# Editing a nanobody against an OmpA family protein from Azospirillum

The target, an OmpA family protein from Azospirillum: MELLTVLFDGTATALPEPAQTRLDTIAERMNANPQLRLQIRSYASGTPETAREARQLSLARALAVRERLGTAGIASTRVDIRAMGMEAAGGAPDRLDVEFLNQ

The starting nanobody, numbered sequentially along its chain: QVQLQESGGGLVQAGGSLTLSCAVSGLTSDDAVTGWFRQAPGKEREFVAAIRWSDGSTYYTDSVKGRFTISRDNAKNTVFLQMNSLKPEDTAVYYCAAIQAVNIRVPSKEKYYSYWGQGTQVTVSS

This is the structural model for those sequences.
């Protein structure tokens, strides 16, 4: 089950204000439960001709999340990033999904 | 884990009214939208209406404005679609759907909805 999905406009990489608040809450839970690890899967729209740029954009989105969690005390080793670029199999093409890694 | 269950569909005469209900469970926050889509035979599924859980703001496709009203009951985790002045062209399977995400700007886009009910048939006879 996903903890958080964040939608992005266009080529934006900055975290929307509501996402920042939710990430702070997730970080509080992680600080209280040191065994928790996160996976971030991030996506960006593009065309086959711009697939590399889409992957780079999706990475930037995921790194913004990791940076926010880091300022809240979460070590980067607890955060797994999968920059998926255009590989969304469904859902919004400009988004990221945050979930706890397998149980 | 978000689950949606529609009810209230049926047969109604043109000009009549019908209320659809969608029981919603599993939302983890009010950063969510619940909406209705419909699919008539031989047509693509289309957006009808949506409501934001956080502030109750509503969105409607043009063909239903003034006739349909979407509302919610936070205590019962239920969304309603009140359909008035029904026309034969409103005949369709109506689907309840949800988005659970932050920064939802365009609640009419089907691709943003990750959770779907099974649908309920509404038939409007002339």
């Amino acid at each position: 089950m996903e903890l958080l999905t964040v939608l992005f406009d266009g080529t934006a990489t900055a975290l929307p204000e509501p996402a920042q608040t939710r990430l702070d809450t997730i970080a509080e839970r992680m600080n209280a439960n040191p065994q928790l690890r996160l996976q971030i899967r991030s996506y960006a729209s593009g065309t086959p001709e711009t697939a590399r740029e889409a992957r780079q954009l999706s990475l930037a989105r995921a790194l913004a999340v990791r940076e926010r969690l880091g300022t809240a005390g979460i070590a980067s080793t607890r955060v797994d990033i999968r920059a998926m670029g255009m590989e969304a199999a469904g859902g919004a093409p400009d988004r990221l999904d945050v979930e706890f890694l397998n149980q | 884990q978000v689950q949606l269950q529609e009810s209230g569909g049926g047969l109604v005469q043109a000009g009549g009214s019908l209320t659809l209900s969608c029981a919603v469970s599993g939302l983890t926050s009010d950063d969510a939208v619940t909406g209705w889509f419909r699919q008539a035979p031989g047509k693509e599924r289309e957006f009808v209406a949506a409501i934001r859980w956080s502030d109750g703001s509503t969105y409607y496709t043009d063909s239903v404005k003034g006739r349909f009203t979407i509302s919610r009951d936070n205590a019962k985790n239920t969304v309603f679609l009140q359909m008035n002045s029904l026309k034969p062209e409103d005949t369709a399977v109506y689907y309840c759907a949800a988005i659970q995400a932050v920064n939802i700007r365009v609640p009419s886009k089907e691709k943003y909805y990750s959770y779907w009910g099974q649908g309920t048939q509404v038939t409007v006879s002339s």

Every structure and every effect on binding described here was predicted by computation, not measured.

## Round 1: V102I and I104Y

Both edits fell in the binder's CDR3 loop. Val102 lay against the target's Leu4, Val6 and Ala19 and made backbone-to-backbone hydrogen bonds with Thr5 and Leu7, while Ile104 rested on Leu7. The variant ranked far lower than its parent, the starting design, and was discarded. It had no reliable predicted pose. Extra bulk may have disturbed the backbone pairing, but this round alone could not separate the edits.

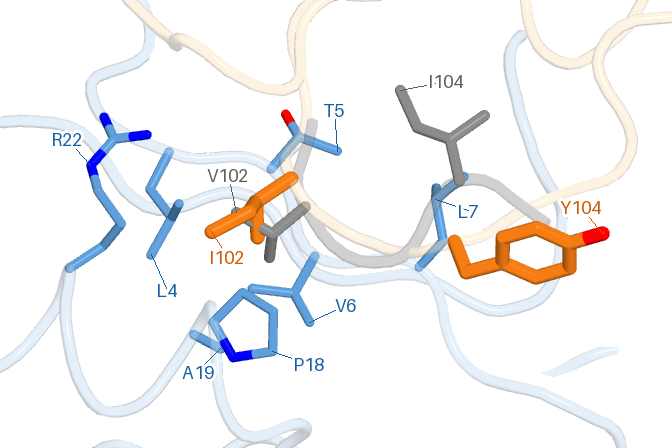
V102I and I104Y laid onto the parent's pose near target Leu4, Val6, Leu7 and Ala19, with old side chains gray, new ones orange and target residues blue. In every panel, a dashed line is a polar contact in that particular model; the discussion ignores those that don't recur across predictions.

## Round 2: D31F

Asp31, in the binder's CDR1, formed a salt bridge with Arg22 on a target helix. With phenylalanine there, the design underperformed in silico and was dropped. Its placement on the target was uncertain. An aromatic ring can stack against arginine, but that probably could not replace the charge pairing.

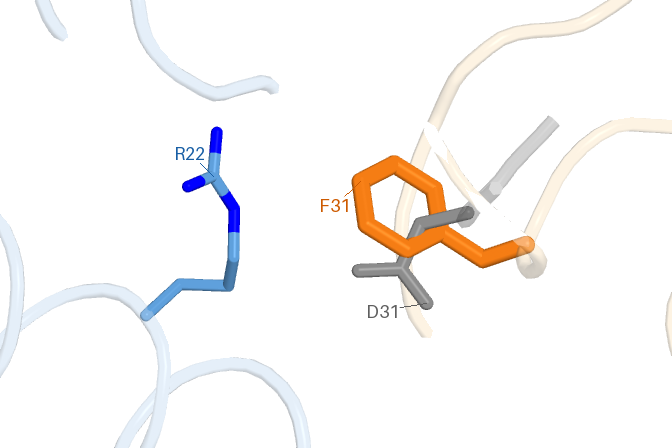
D31F beside the target's Arg22.

## Round 3: V102I

This round changed only Val102, the neighbor of target Leu4, Val6 and Ala19. The variant ranked about level with the parent, which was retained. Ile102 preserved those contacts and the backbone hydrogen bonds, and also reached the target's Pro16, Pro18 and Arg22; binder Asn103 gained contact with Leu7. Isoleucine shares valine's strand-friendly β-branching, which may explain the tolerance, though more contacts brought no advantage. By inference, the loss in round 1 came from I104Y, alone or in combination.

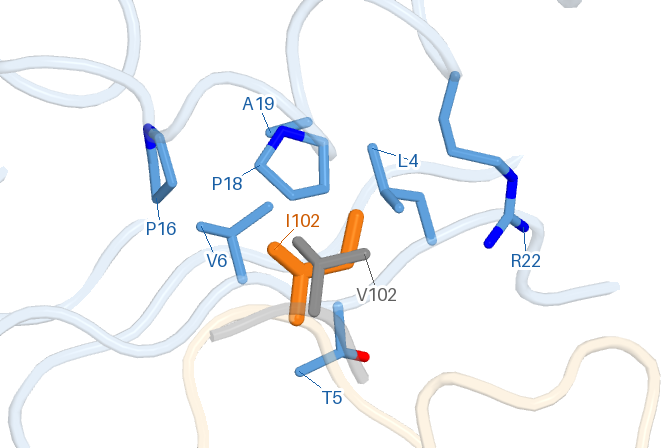
V102I among target residues including Leu4, Val6, Pro16, Pro18, Ala19 and Arg22.

## Round 4: R105T

Arg105 of CDR3 lay along Asp9, in a target loop, and formed a salt bridge with it. The threonine variant underperformed by a wide margin in silico and was set aside. No dependable pose emerged. Threonine's short, branched side chain may have been unable to engage Asp9, leaving that end of the interface unsupported.

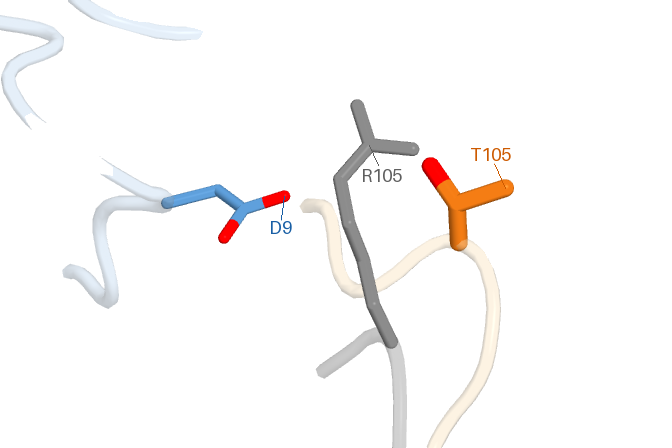
R105T near the target's Asp9.

## Round 5: D31A

The binder's Asp31, salt-bridged to target Arg22, was trimmed to alanine. This design ranked far below the parent and was not kept. The complex could not be modelled with confidence. Since alanine adds no bulk, the likely cause was the missing carboxylate rather than crowding.

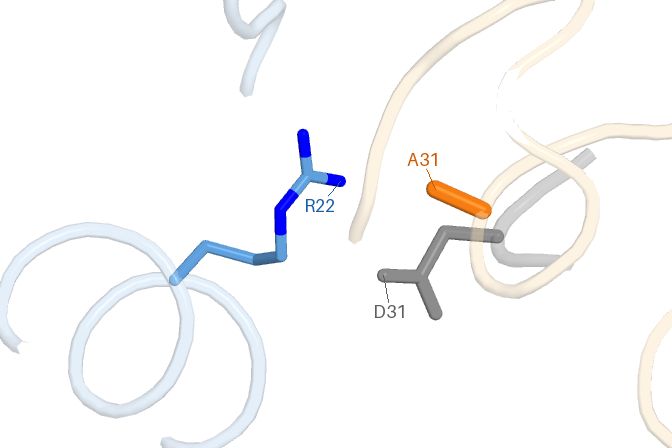
D31A opposite the target's Arg22.

## Round 6: D31T

Threonine, similar in size to aspartate but neutral, replaced the same binder partner of target Arg22. The result was a much lower rank, and the parent stayed. Again the pose was unresolved. A hydroxyl can accept a hydrogen bond from arginine, but it apparently made a poor substitute for a negative charge.

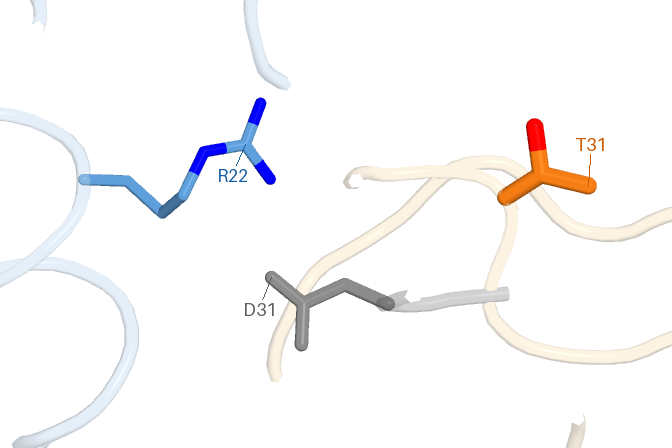
D31T laid onto the parent's pose, with the target's Arg22.

## Round 7: A32G

Ala32, in CDR1, had no persistent contact with the target. Changing it to glycine outperformed the parent in silico, and the variant became the new parent. Gly32 made no lasting contact either, although the target's Pro93 now touched binder Tyr112 instead of Lys111. These contacts do not explain the gain. Glycine's backbone freedom may have let the binder's loops settle differently.

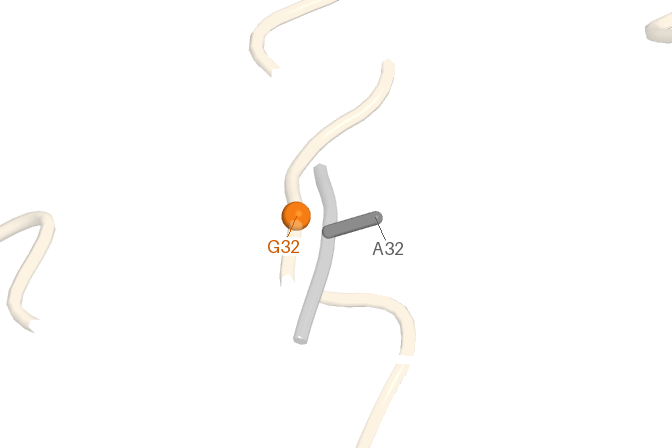
The A32G site, with no target residue close enough to be drawn.

## Round 8: K111L

In the new parent, Lys111 of CDR3 made a backbone-to-backbone hydrogen bond with the target's Gly91. Leucine at this position ranked far lower and was rejected. The prediction gave no trustworthy pose. Leucine has the same backbone groups, so that bond alone does not account for the result; a greasy side chain at a possibly exposed site may have altered the loop's shape.

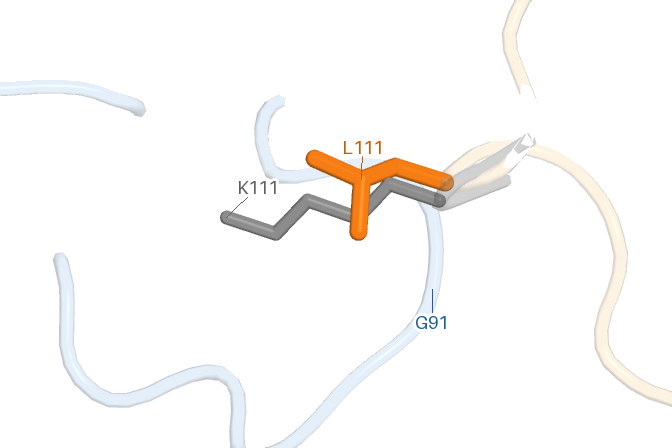
K111L laid onto the parent's pose beside the target's Gly91.

## Round 9: A101Y

The small CDR3 residue Ala101 sat against Thr5 and Leu7 of the target strand. Its replacement by tyrosine underperformed heavily in silico, so alanine remained. The variant found no convincing position on the target. A large ring probably could not fit so close to the paired backbones without forcing them apart.

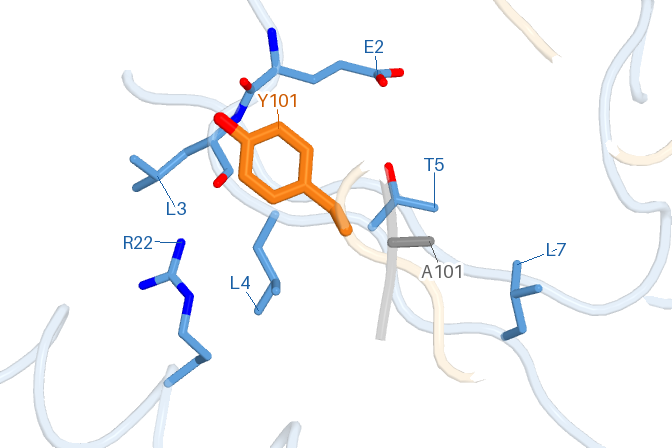
A101Y laid onto the parent's pose near target Leu3, Leu4, Thr5, Leu7 and Arg22.

## Round 10: N103D

The binder's Asn103 hydrogen-bonded to the backbone of target Leu7 and touched Leu7 and Pro16. With aspartate in its place, the design ranked much lower and was abandoned. Its binding mode was left uncertain. Aspartate has nearly the same shape but lacks the amide's hydrogen-bond donor, and it would bring negative charge near the target's Asp9. Either difference could have been costly.

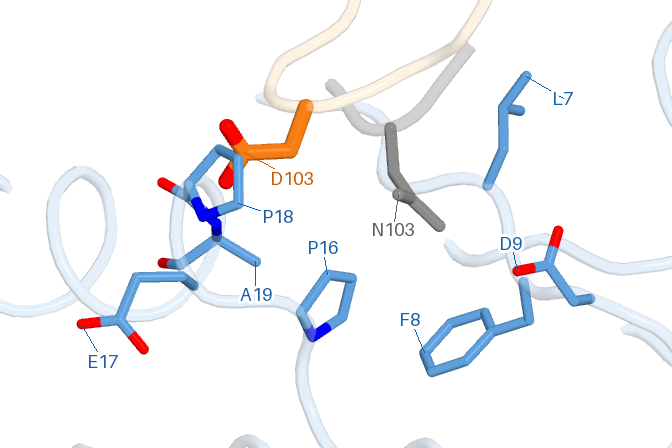
N103D laid onto the parent's pose among target residues including Leu7, Phe8, Asp9 and Pro16.

## Round 11: Y112I

Tyr112, late in CDR3, rested against Ala92 and Pro93 in a target loop. The isoleucine variant ranked far higher and took over as parent, carrying A32G with it. Ile112 kept Ala92, gave up Pro93 and reached Leu7. A compact aliphatic side chain probably fitted between the target's loop and strand better than a flat ring, adding to the hydrophobic cluster around Leu7.

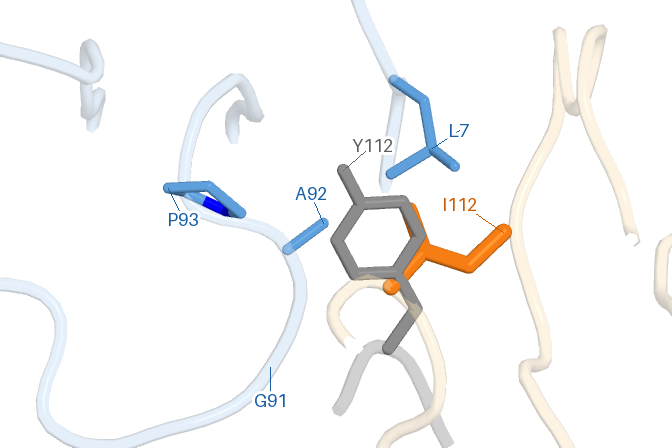
Y112I with the target's Leu7, Gly91, Ala92 and Pro93.

## Round 12: R105K and I112T

In the parent, Arg105 was salt-bridged to target Asp9, and Ile112 nestled against Leu7 and Ala92. Together, the edits underperformed in silico, and neither was carried forward. Lys105 maintained both the contact and the salt bridge with Asp9, whereas Thr112 only grazed Leu7 and Ala92. Weaker hydrophobic packing was a plausible cause, although neither edit was tested alone.

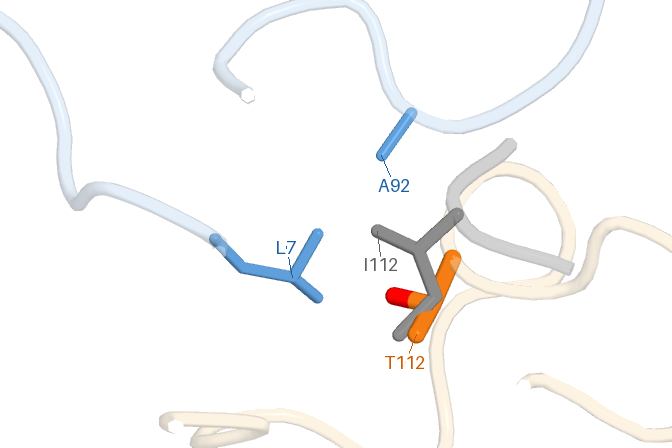
The I112T edit with the target's Leu7 and Ala92.

## Round 13: D31L

Leucine was substituted for the binder's Asp31, which still paired with target Arg22. The variant ranked below the parent and was not adopted. Leu31 leaned against Arg22, and the neighboring binder residue Asp30 took up a salt bridge with it. That rearrangement apparently did not fully make up for losing the acid at position 31.

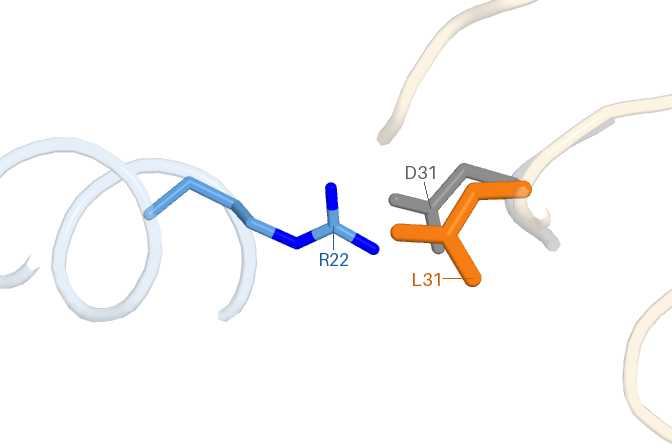
D31L against the target's Arg22.

## Round 14: D31Y and I112T

These edits replaced binder Asp31, the charge partner of target Arg22, and Ile112, the hydrophobic neighbor of Leu7 and Ala92. In silico, the combination greatly underperformed, leaving the parent unchanged. Tyr31 hydrogen-bonded to the backbone of target Leu3 and touched Leu4 and Arg22, while Thr112 again made only marginal contact. The new interactions probably could not offset a lost salt bridge and looser packing, but each edit's share was unknown.

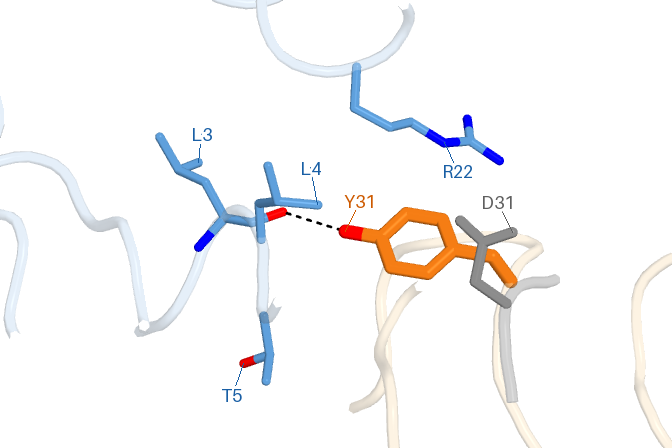
The D31Y edit with the target's Leu3, Leu4, Thr5 and Arg22.

## Round 15: R105N and V106Y

Arg105 held its salt bridge with target Asp9, and the next CDR3 residue, Val106, had no consistent contact with the target. This variant ranked higher than the parent and replaced it, so both edits were kept. Asn105 touched Asp9 and hydrogen-bonded to it, and Tyr106 also settled against Asp9. A salt bridge was therefore not required here. An amide donor with a ring beside it may have held Asp9 more snugly than a flexible arginine, though neither edit could be credited separately.

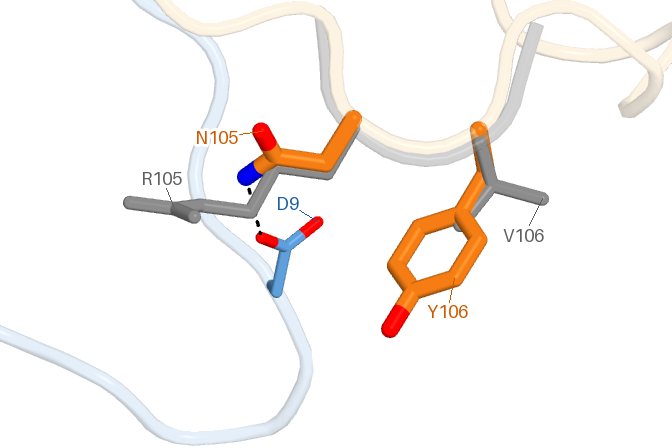
R105N and V106Y around the target's Asp9.

## Round 16: V102M and N103Y

Binder Val102 paired its backbone with target Thr5 and Leu7 and contacted Leu4, Val6, Pro18 and Ala19. Asn103 bonded to the Leu7 backbone and touched Pro16. The double edit ranked far lower and was discarded, and no credible pose was obtained. Methionine lacks β-branching and tyrosine replaces a small amide with a bulky ring, so either might have disrupted the pairing.

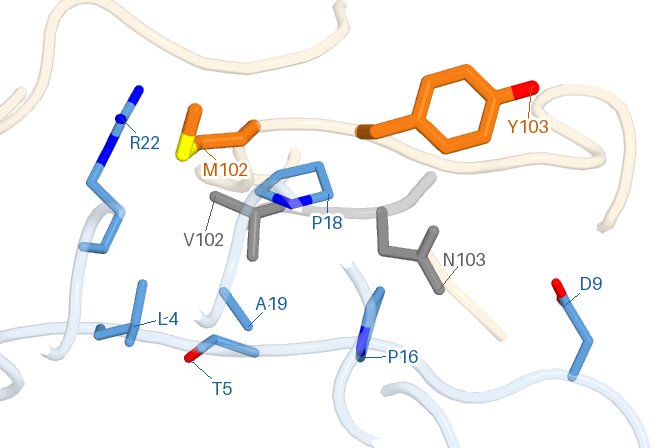
V102M and N103Y laid onto the parent's pose near target Leu4, Thr5, Pro16, Pro18 and Ala19.

## Round 17: N103M

Here methionine alone replaced the binder's Asn103, which bonded to the target's Leu7 backbone and lay against Pro16. It underperformed the parent substantially in silico and was dropped. The modelled placement was unreliable. Methionine could offer Pro16 a nonpolar surface but cannot donate a side-chain hydrogen bond. Together with N103D, this suggested that the amide itself mattered.

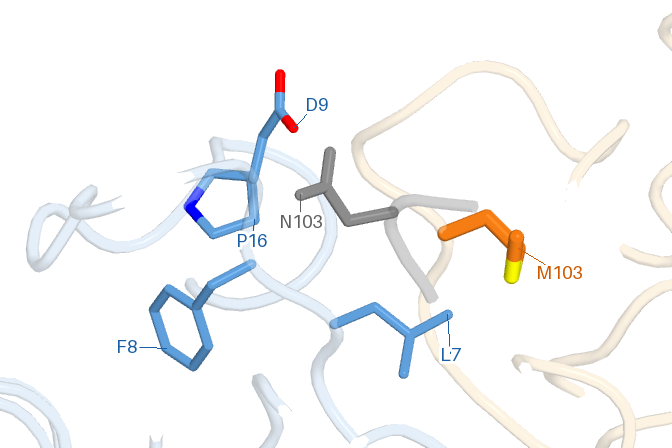
N103M near the target's Leu7, Phe8, Asp9 and Pro16.

## The resulting design

The best design was the one from round 15, which carried A32G, R105N, V106Y and Y112I. It ranked far higher than the starting nanobody, and its interface was predicted with confidence.

Its sequence: QVQLQESGGGLVQAGGSLTLSCAVSGLTSDDGVTGWFRQAPGKEREFVAAIRWSDGSTYYTDSVKGRFTISRDNAKNTVFLQMNSLKPEDTAVYYCAAIQAVNINYPSKEKIYSYWGQGTQVTVSS

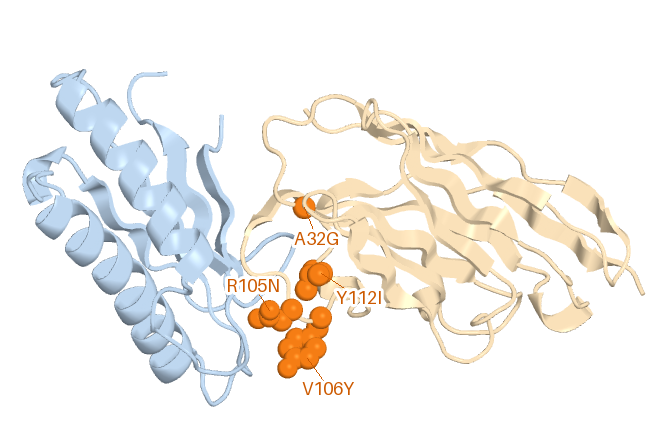
The whole final complex, with the target pale blue, the binder pale orange and side chains that differ from the start shown as orange spheres.

## What this target wants from a binder

The predictions favored a CDR3 that paired its backbone with the target strand at Thr5 and Leu7. Along that stretch of the binder, they favored a small residue at 101, valine or isoleucine at 102, and asparagine at 103 to bond to the Leu7 backbone. The target's Leu7 was the hydrophobic center, surrounded by binder Ile99, Ala101, Ile104 and Ile112. Isoleucine at 112, which also reached Ala92, was strongly preferred to tyrosine.

Around this core, the predictions favored aspartate at binder position 31 for the target's Arg22, and a side chain at 105 able to engage Asp9, best of all asparagine accompanied by Tyr106. Glycine at 32 and lysine at 111 were also preferred, for reasons the contacts left unclear.

The computed outcomes argued against removing the acid at 31, replacing Asn103, or placing tyrosine at 101, threonine at 105 or leucine at 111. Tyrosine at 104 and threonine at 112 were also suspect, though each was tried only alongside another edit. Overall, the predictions rewarded well-matched side chains more than a greater number of contacts.